# Mutations in a minibinder against a Corynebacterium FMN reductase-like protein

The target was the NADPH-dependent FMN reductase-like domain-containing protein from Corynebacterium.

Target sequence: MNIGVFIGSIRAGRAGEAIGHWVHEHASHRNDGHNYEIIDLQDHDLPFLAADTVPAMANGEYGDPKTQQWAKVIAQYDGFVFVTPEYNGTVPGPMKNAFDQLGQEWQGKPIGFVGYGYSQAGKGATDTWRTVVSGMLAMQLADEGVNIDLNTAYPEDANGEFRASDADKAGLDKLLDQVTSTAQN

Starting binder sequence: PDYSGLTDGERAAKIAQIRKAIRAVQKEISRLDMELASGDAKRSPAAIRAEKEAAGVRKRGLVDTLFKVMQ

A model of the two together, with the target as the first chain:
């Protein structure tokens, strides 16, 4: 399987860069026969969704060249891990816009979440994402997930570097087992 | 290579170097994906896919090395 690790934050100094790269490093080291690639939203200059056809009715033809390029990038993946911040208690706007650009490219694919934040370890974002992906797109949601408390993710003996806990590593393995098992049918 | 002789500082520096290299290869893969997706590629899709496959091999080797250094 090709699994996309989607880094959903684009702001300067984003924690999602270190966390997303940790997800990719850990997943790649499993030697489970799957391919893991980073999809960094910061590398994609997407417009706001302003098309006259909603994504679900577009049948893969979105009209906008940037959106069409995005569709081709996403279509290559069989499943996803969304690495998501929590902004104002819920999902980040740029990440939701990127998701909203497409329809069939997401449809029915397995997905899991790595959320992070200070107040509730990104739970507000991951709870919202679980509702979003389970609706009309009927994505196959992994029950297991990771929620990283940023208050504890940068321990003093790590010199300002992100360090995943043993619980985070174990949760990621369970999440990946579900994402990769579902896609193999 | 044997990494058991590194000091804590040398080990941290090597980890940072390898992580930087992994990130660079990931950006290369992303650029190749966007080139494939553009429809305006200057070269054949097969050539781009071959480069992407080669970059994937280098990435897997760097990840393996990272975990050896981290031990």
């Amino acid at each position: 399987m090709n699994i996309g690790v989607f880094i959903g934050s684009i702001r300067a100094g984003r924690a999602g860069e270190a966390i997303g790269h940790w997800v990719h490093e850990h997943a790649s080291h499993r030697n489970d026969g799957h391919n893991y690639e980073i999809i960094d939203l910061q590398d994609h200059d997407l417009p706001f969704l302003a098309a006259d056809t909603v994504p679900a009715m577009a049948n893969g033809e979105y009209g906008d060249p940037k959106t069409q390029q995005w569709a081709k990038v996403i279509a290559q993946y069989d499943g996803f891990v969304f690495v998501t911040p929590e902004y104002n208690g819920t999902v980040p706007g740029p990440m939701k816009n990127a998701f909203d650009q497409l329809g069939q490219e997401w449809q029915g694919k397995p997905i899991g979440f790595v959320g992070y934040g200070y107040s509730q370890a990104g739970k507000g974002a991951t709870d919202t994402w679980r509702t979003v992906v389970s609706g009309m797109l009927a994505m196959q949601l992994a029950d297991e997930g990771v929620n990283i408390d940023l208050n504890t993710a940068y321990p003093e003996d790590a010199n300002g570097e992100f360090r995943a806990s043993d619980a985070d590593k174990a949760g990621l393995d369970k999440l990946l087992d579900q994402v990769t098992s579902t896609a193999q049918n | 290579p044997d990494y058991s002789g590194l000091t804590d500082g040398e080990r941290a520096a090597k980890i940072a170097q390898i992580r930087k290299a992994i990130r660079a290869v990931q950006k290369e893969i992303s650029r190749l994906d966007m080139e494939l997706a553009s429809g305006d590629a200057k070269r054949s899709p097969a050539a781009i896919r071959a480069e992407k496959e080669a970059a994937g091999v280098r990435k897997r080797g760097l990840v393996d090395t990272l975990f050896k250094v981290m031990q």

Nothing here was measured: all structures and outcomes are computational predictions.

## Ser30Lys

In simulations of the complex, the Ser30Lys variant was predicted to bind less favorably than the starting sequence, which remained the working design. Ser30, on binder helix 1, had only grazed target Asp43 and His44. Lysine might have paired with the aspartate, but the variant could not be placed reliably, leaving the decline unexplained.

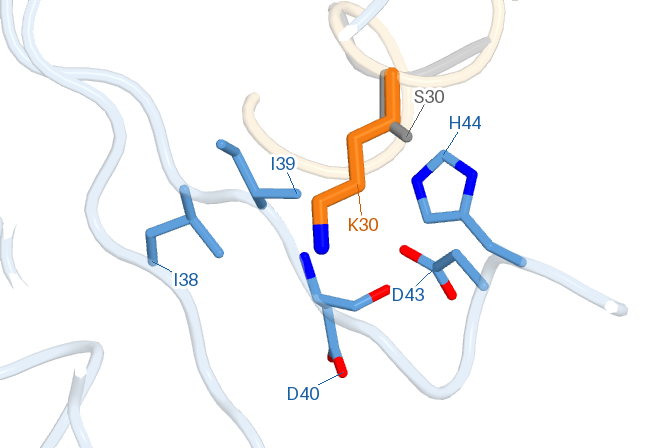
Ser30Lys overlaid on the earlier pose near target Asp40, Asp43 and His44, with the old side chain gray, the new one orange and target residues blue. The close-ups each come from a single predicted structure, whose polar contacts are dashed; a bond that most other predictions lack is treated as absent in the text.

## Arg19Leu

When Arg19Leu was introduced into the working design, predicted binding declined. Arg19, on binder helix 1, had rested against target Glu25 and formed a salt bridge with it. Leucine cannot supply that charge, which may be why no dependable binding mode emerged.

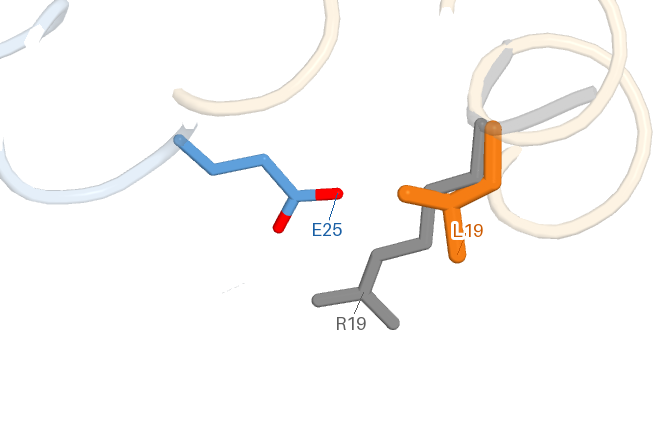
Arg19Leu overlaid on the earlier pose beside target Glu25.

## Lys27Ile

The Lys27Ile variant was dropped, with weaker predicted binding. Lys27, on binder helix 1, had formed a salt bridge with target Asp43. The variant's placement was uncertain, but a hydrocarbon side chain would have left that carboxylate without its partner.

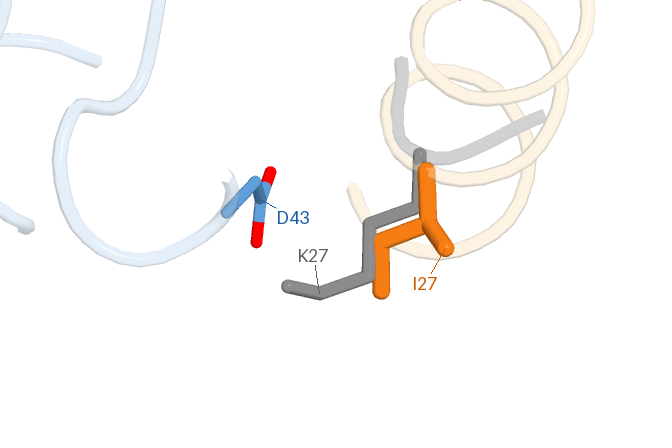
Lys27Ile overlaid on the earlier pose beside target Asp43.

## Ile22His and Gln26Ala

The variant combining Ile22His and Gln26Ala was a worse predicted binder than the working design. On binder helix 1, Ile22 had only brushed target His24, whereas Gln26 had lain against both His24 and Ile38. Shortening the glutamine plausibly cost packing, but the complex was poorly defined and neither mutation was tested alone.

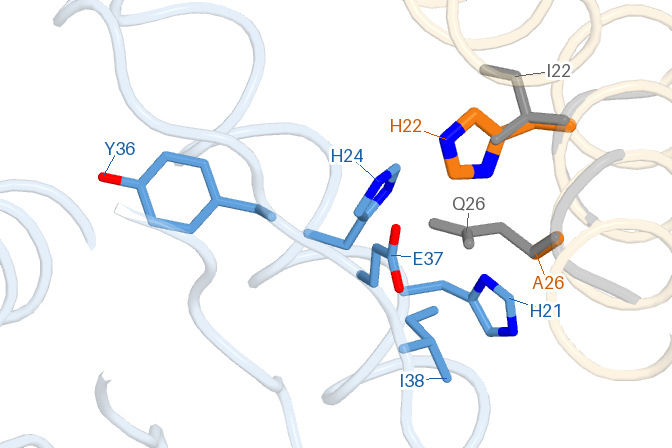
Ile22His and Gln26Ala overlaid on the earlier pose near target His21, His24 and Ile38.

## Arg19His

Once assessed, Arg19His was predicted to underperform the working design. As with leucine, the binder found no convincing position. Histidine is shorter than arginine and mostly neutral, so polarity alone seemed insufficient to replace the salt bridge to target Glu25.

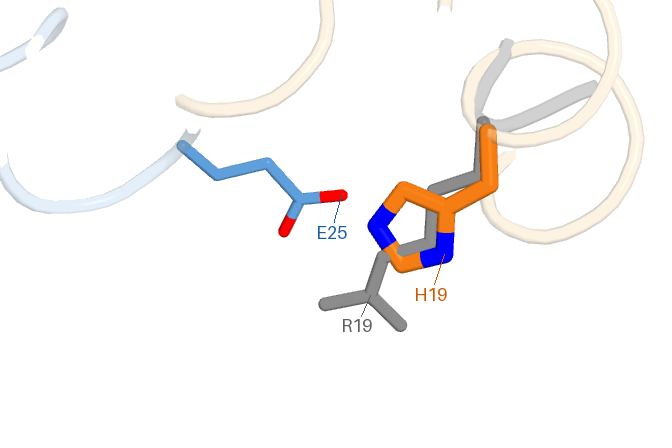
Arg19His overlaid on the earlier pose beside target Glu25.

## Val63Phe

In simulations, the Val63Phe variant was predicted to bind less favorably than the working design. Val63, on binder helix 2, had nestled against Ser28 and His29 of a target helix. An aromatic ring may have been too large for this spot, although the modelled complex was too uncertain to confirm crowding.

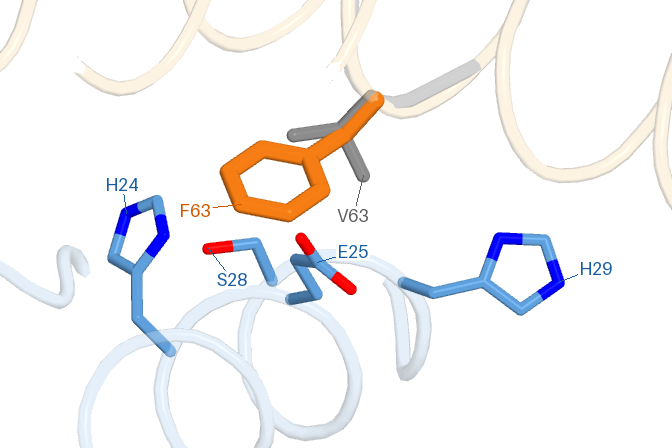
Val63Phe overlaid on the earlier pose near target Ser28 and His29.

## Ser30Asn

When Ser30Asn was introduced, predicted binding declined, and the starting sequence was again retained. No trustworthy arrangement emerged to compare with serine's light contact with target Asp43 and His44. Since lysine had also fared worse, this binder position may have preferred a small residue.

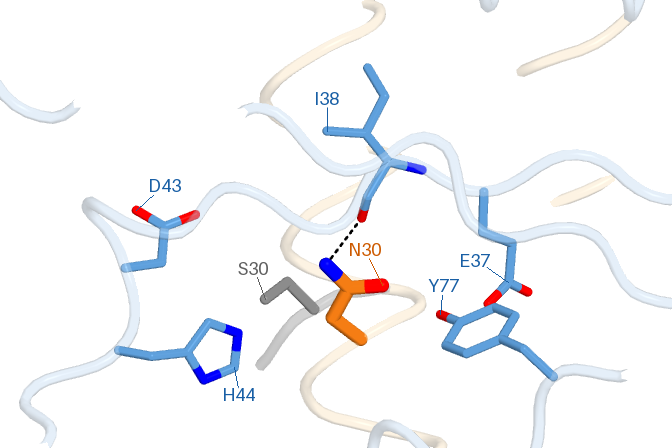
Ser30Asn near target Ile38, Asp43 and His44.

## Lys59Asp

The Lys59Asp variant became the working design, with far better predicted binding. Lys59, on binder helix 2, had leaned on target His24 and hydrogen-bonded to both that residue and the backbone of target Tyr36. Aspartate kept only a hydrogen bond to His24, while binder Gln26 gained one to the backbone of target Ile38. The shorter, acidic side chain may have suited the histidine better and let helix 1 settle against the target strand. Fewer contacts at the mutated position thus accompanied a better design overall.

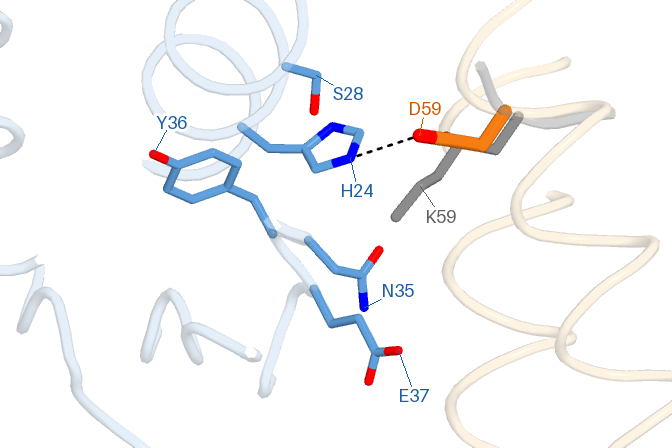
Lys59Asp near target His24 and Tyr36.

## Gly39Asp

The Gly39Asp variant was a better predicted binder than the working design and was carried forward. Gly39, in a binder loop, had made no lasting contact with the target. Aspartate formed a salt bridge with target Lys72, probably adding an anchor by matching a basic residue on an otherwise rather acidic site.

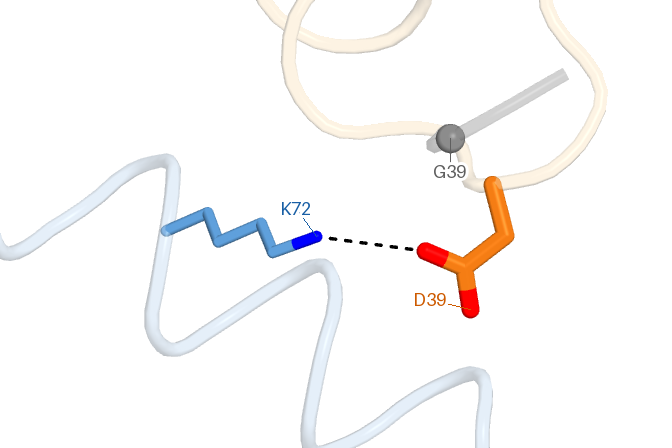
Gly39Asp beside target Lys72.

## Asp33Arg

On assessment, Asp33Arg was predicted to greatly underperform the working design. Asp33, on binder helix 1, had hydrogen-bonded to target Gln76 and Tyr77 but sat near the like charge of target Glu37. Reversing the charge might have relieved that repulsion, yet the variant had no well-defined binding mode. Binder Lys52 already paired with Glu37, so arginine may have crowded a second positive charge into that space.

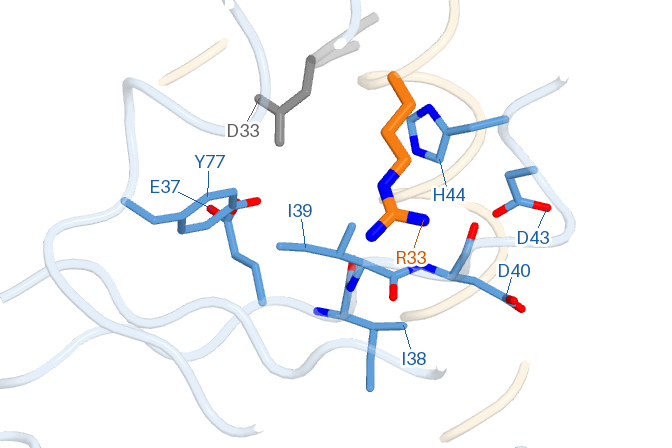
Asp33Arg overlaid on the earlier pose near target Glu37 and Tyr77.

## Lys20Ala

In simulations, the Lys20Ala variant was predicted to bind about as favorably as the working design and was not adopted. Neither lysine nor alanine at this position on binder helix 1 engaged the target consistently, in keeping with the neutral result.

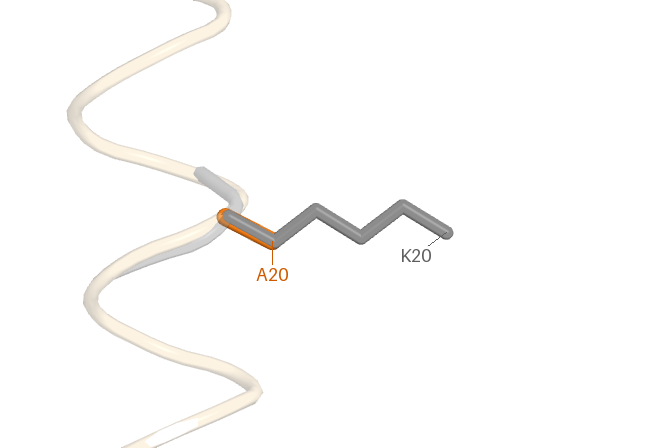
Lys20Ala, with no target residue close enough to be drawn.

## Arg19Leu in the Asp39 and Asp59 background

When Arg19Leu was introduced into the updated working design, predicted binding declined sharply. Binder Arg19 had still provided packing and a salt bridge at target Glu25, and without it the placement again became unreliable. The gains elsewhere apparently could not substitute for this pairing.

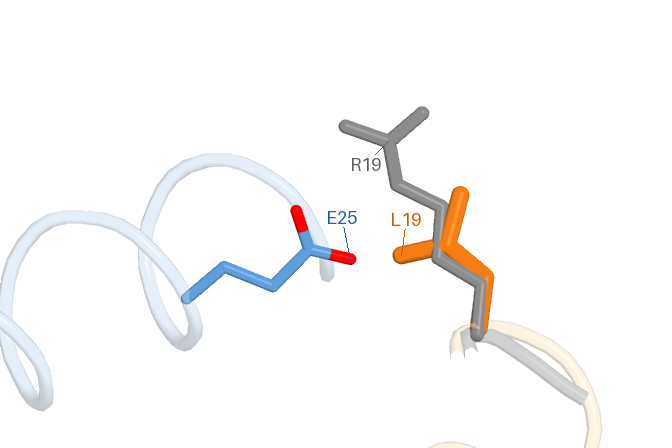
Arg19Leu overlaid on the working design's pose beside target Glu25.

## Asp33Arg and Lys52Ile

The variant pairing Asp33Arg with Lys52Ile was kept as the working design, with better predicted binding. Lys52, on binder helix 2, had held a salt bridge to target Glu37 and a hydrogen bond to target Gln76. Ile52 only skimmed Glu37, and binder Arg33 took over the bridge, replacing the repulsive aspartate. The arginine also lay against Gln76 and hydrogen-bonded to it, including through the backbone. Nearby, binder Leu36 gained contact with Gln76, and binder Ala37 exchanged target Gln69 for Val73.

Asp33Arg alone had fared far worse in the same background, so its value depended on the change at position 52. Removing the lysine probably freed Glu37 and eased repulsion within the binder. Lys52Ile was never tested alone.

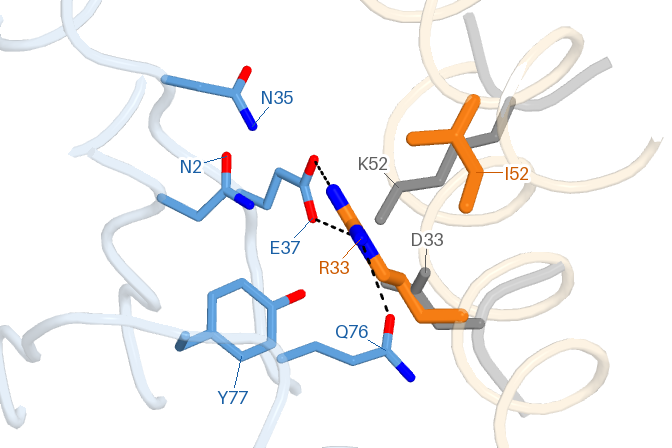
Asp33Arg and Lys52Ile near target Glu37, Gln76 and Tyr77.

## Gln26Arg

The Gln26Arg variant was a far worse predicted binder than the working design. Arginine preserved glutamine's packing against target His24 and Ile38 and its hydrogen bond to His24, and added one to target His21. However, the bond to the Ile38 backbone disappeared, as did the packing of binder Arg19 on target Glu25 and binder Arg33 on target Gln76. The longer side chain may have unseated helix 1 on both sides of the mutation.

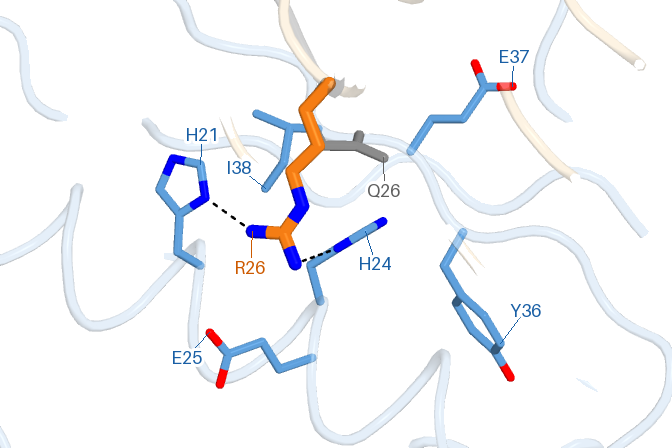
Gln26Arg near target His21, His24 and Ile38.

## Gln26Lys and Arg33Ser

Assessed together, Gln26Lys and Arg33Ser were predicted to underperform the working design by a wide margin, and the complex was poorly determined. Lysine lacks the amide that glutamine offered to target His24 and the Ile38 backbone, and serine cannot form a salt bridge with target Glu37. Either loss, or both, could have been responsible.

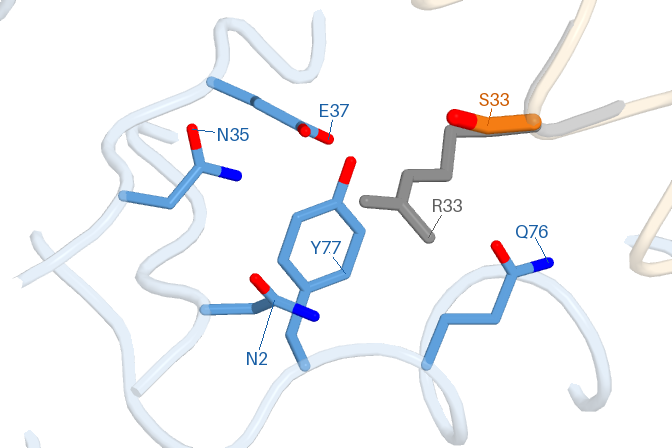
Arg33Ser from the double variant, overlaid on the earlier pose near target Glu37 and Gln76.

## Ser30Arg and Arg33Glu

In simulations, the variant carrying Ser30Arg and Arg33Glu was predicted to bind far less favorably than the working design. Where serine had made only glancing contact, binder Arg30 lay against target Ile38 and Asp40 and bridged to Asp43. Binder Lys27, however, lost its salt bridges to both aspartates, suggesting competition. Binder Glu33 turned attraction to target Glu37 into repulsion, and neither it nor binder Leu36 retained contact with target Gln76. The two mutations' contributions could not be separated.

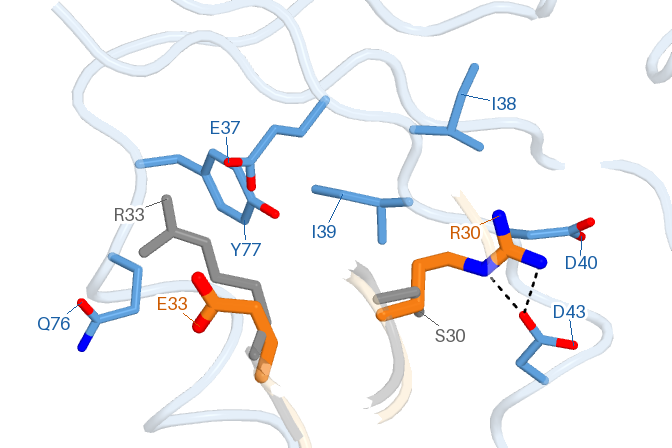
Ser30Arg and Arg33Glu near target Glu37, Asp40, Asp43 and Gln76.

## The final design and the target's preferences

The best design carried Lys59Asp, Gly39Asp, Asp33Arg and Lys52Ile. It was predicted to bind far better than the start, with a confidently modelled interface.

Final binder sequence: PDYSGLTDGERAAKIAQIRKAIRAVQKEISRLRMELASDDAKRSPAAIRAEIEAAGVRDRGLVDTLFKVMQ

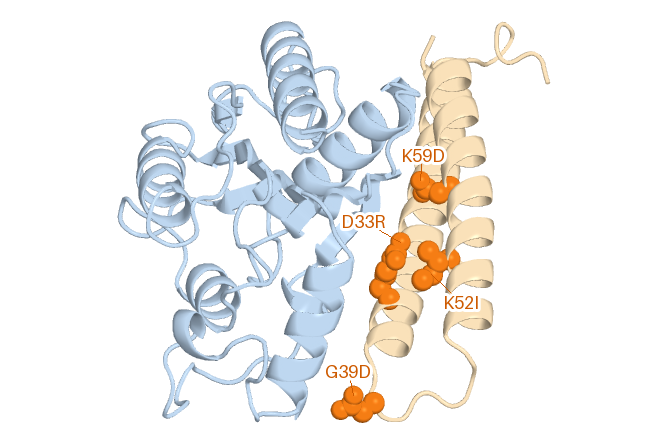
The final complex, with the target pale blue, the binder pale orange and side chains that differ from the start as orange spheres.

The predictions favored a binder whose first helix presented basic residues to the target's acids: Arg19 to Glu25, Lys27 to Asp40 and Asp43, and Arg33 to Glu37, the last when isoleucine replaced Lys52. Between them, binder Gln26 supplied a neutral amide for target His24 and the Ile38 backbone. Aspartate suited binder position 59, opposite target His24, and position 39, opposite target Lys72. On helix 2, the hydrophobic Val63, Leu66 and Phe67 covered the target helix bearing Glu25, Ser28 and His29.

The predictions disfavored removing the binder's charge at 19 or 27, placing a long basic residue at 26, enlarging 30 or 63, and setting two positive side chains in apparent competition for one target carboxylate.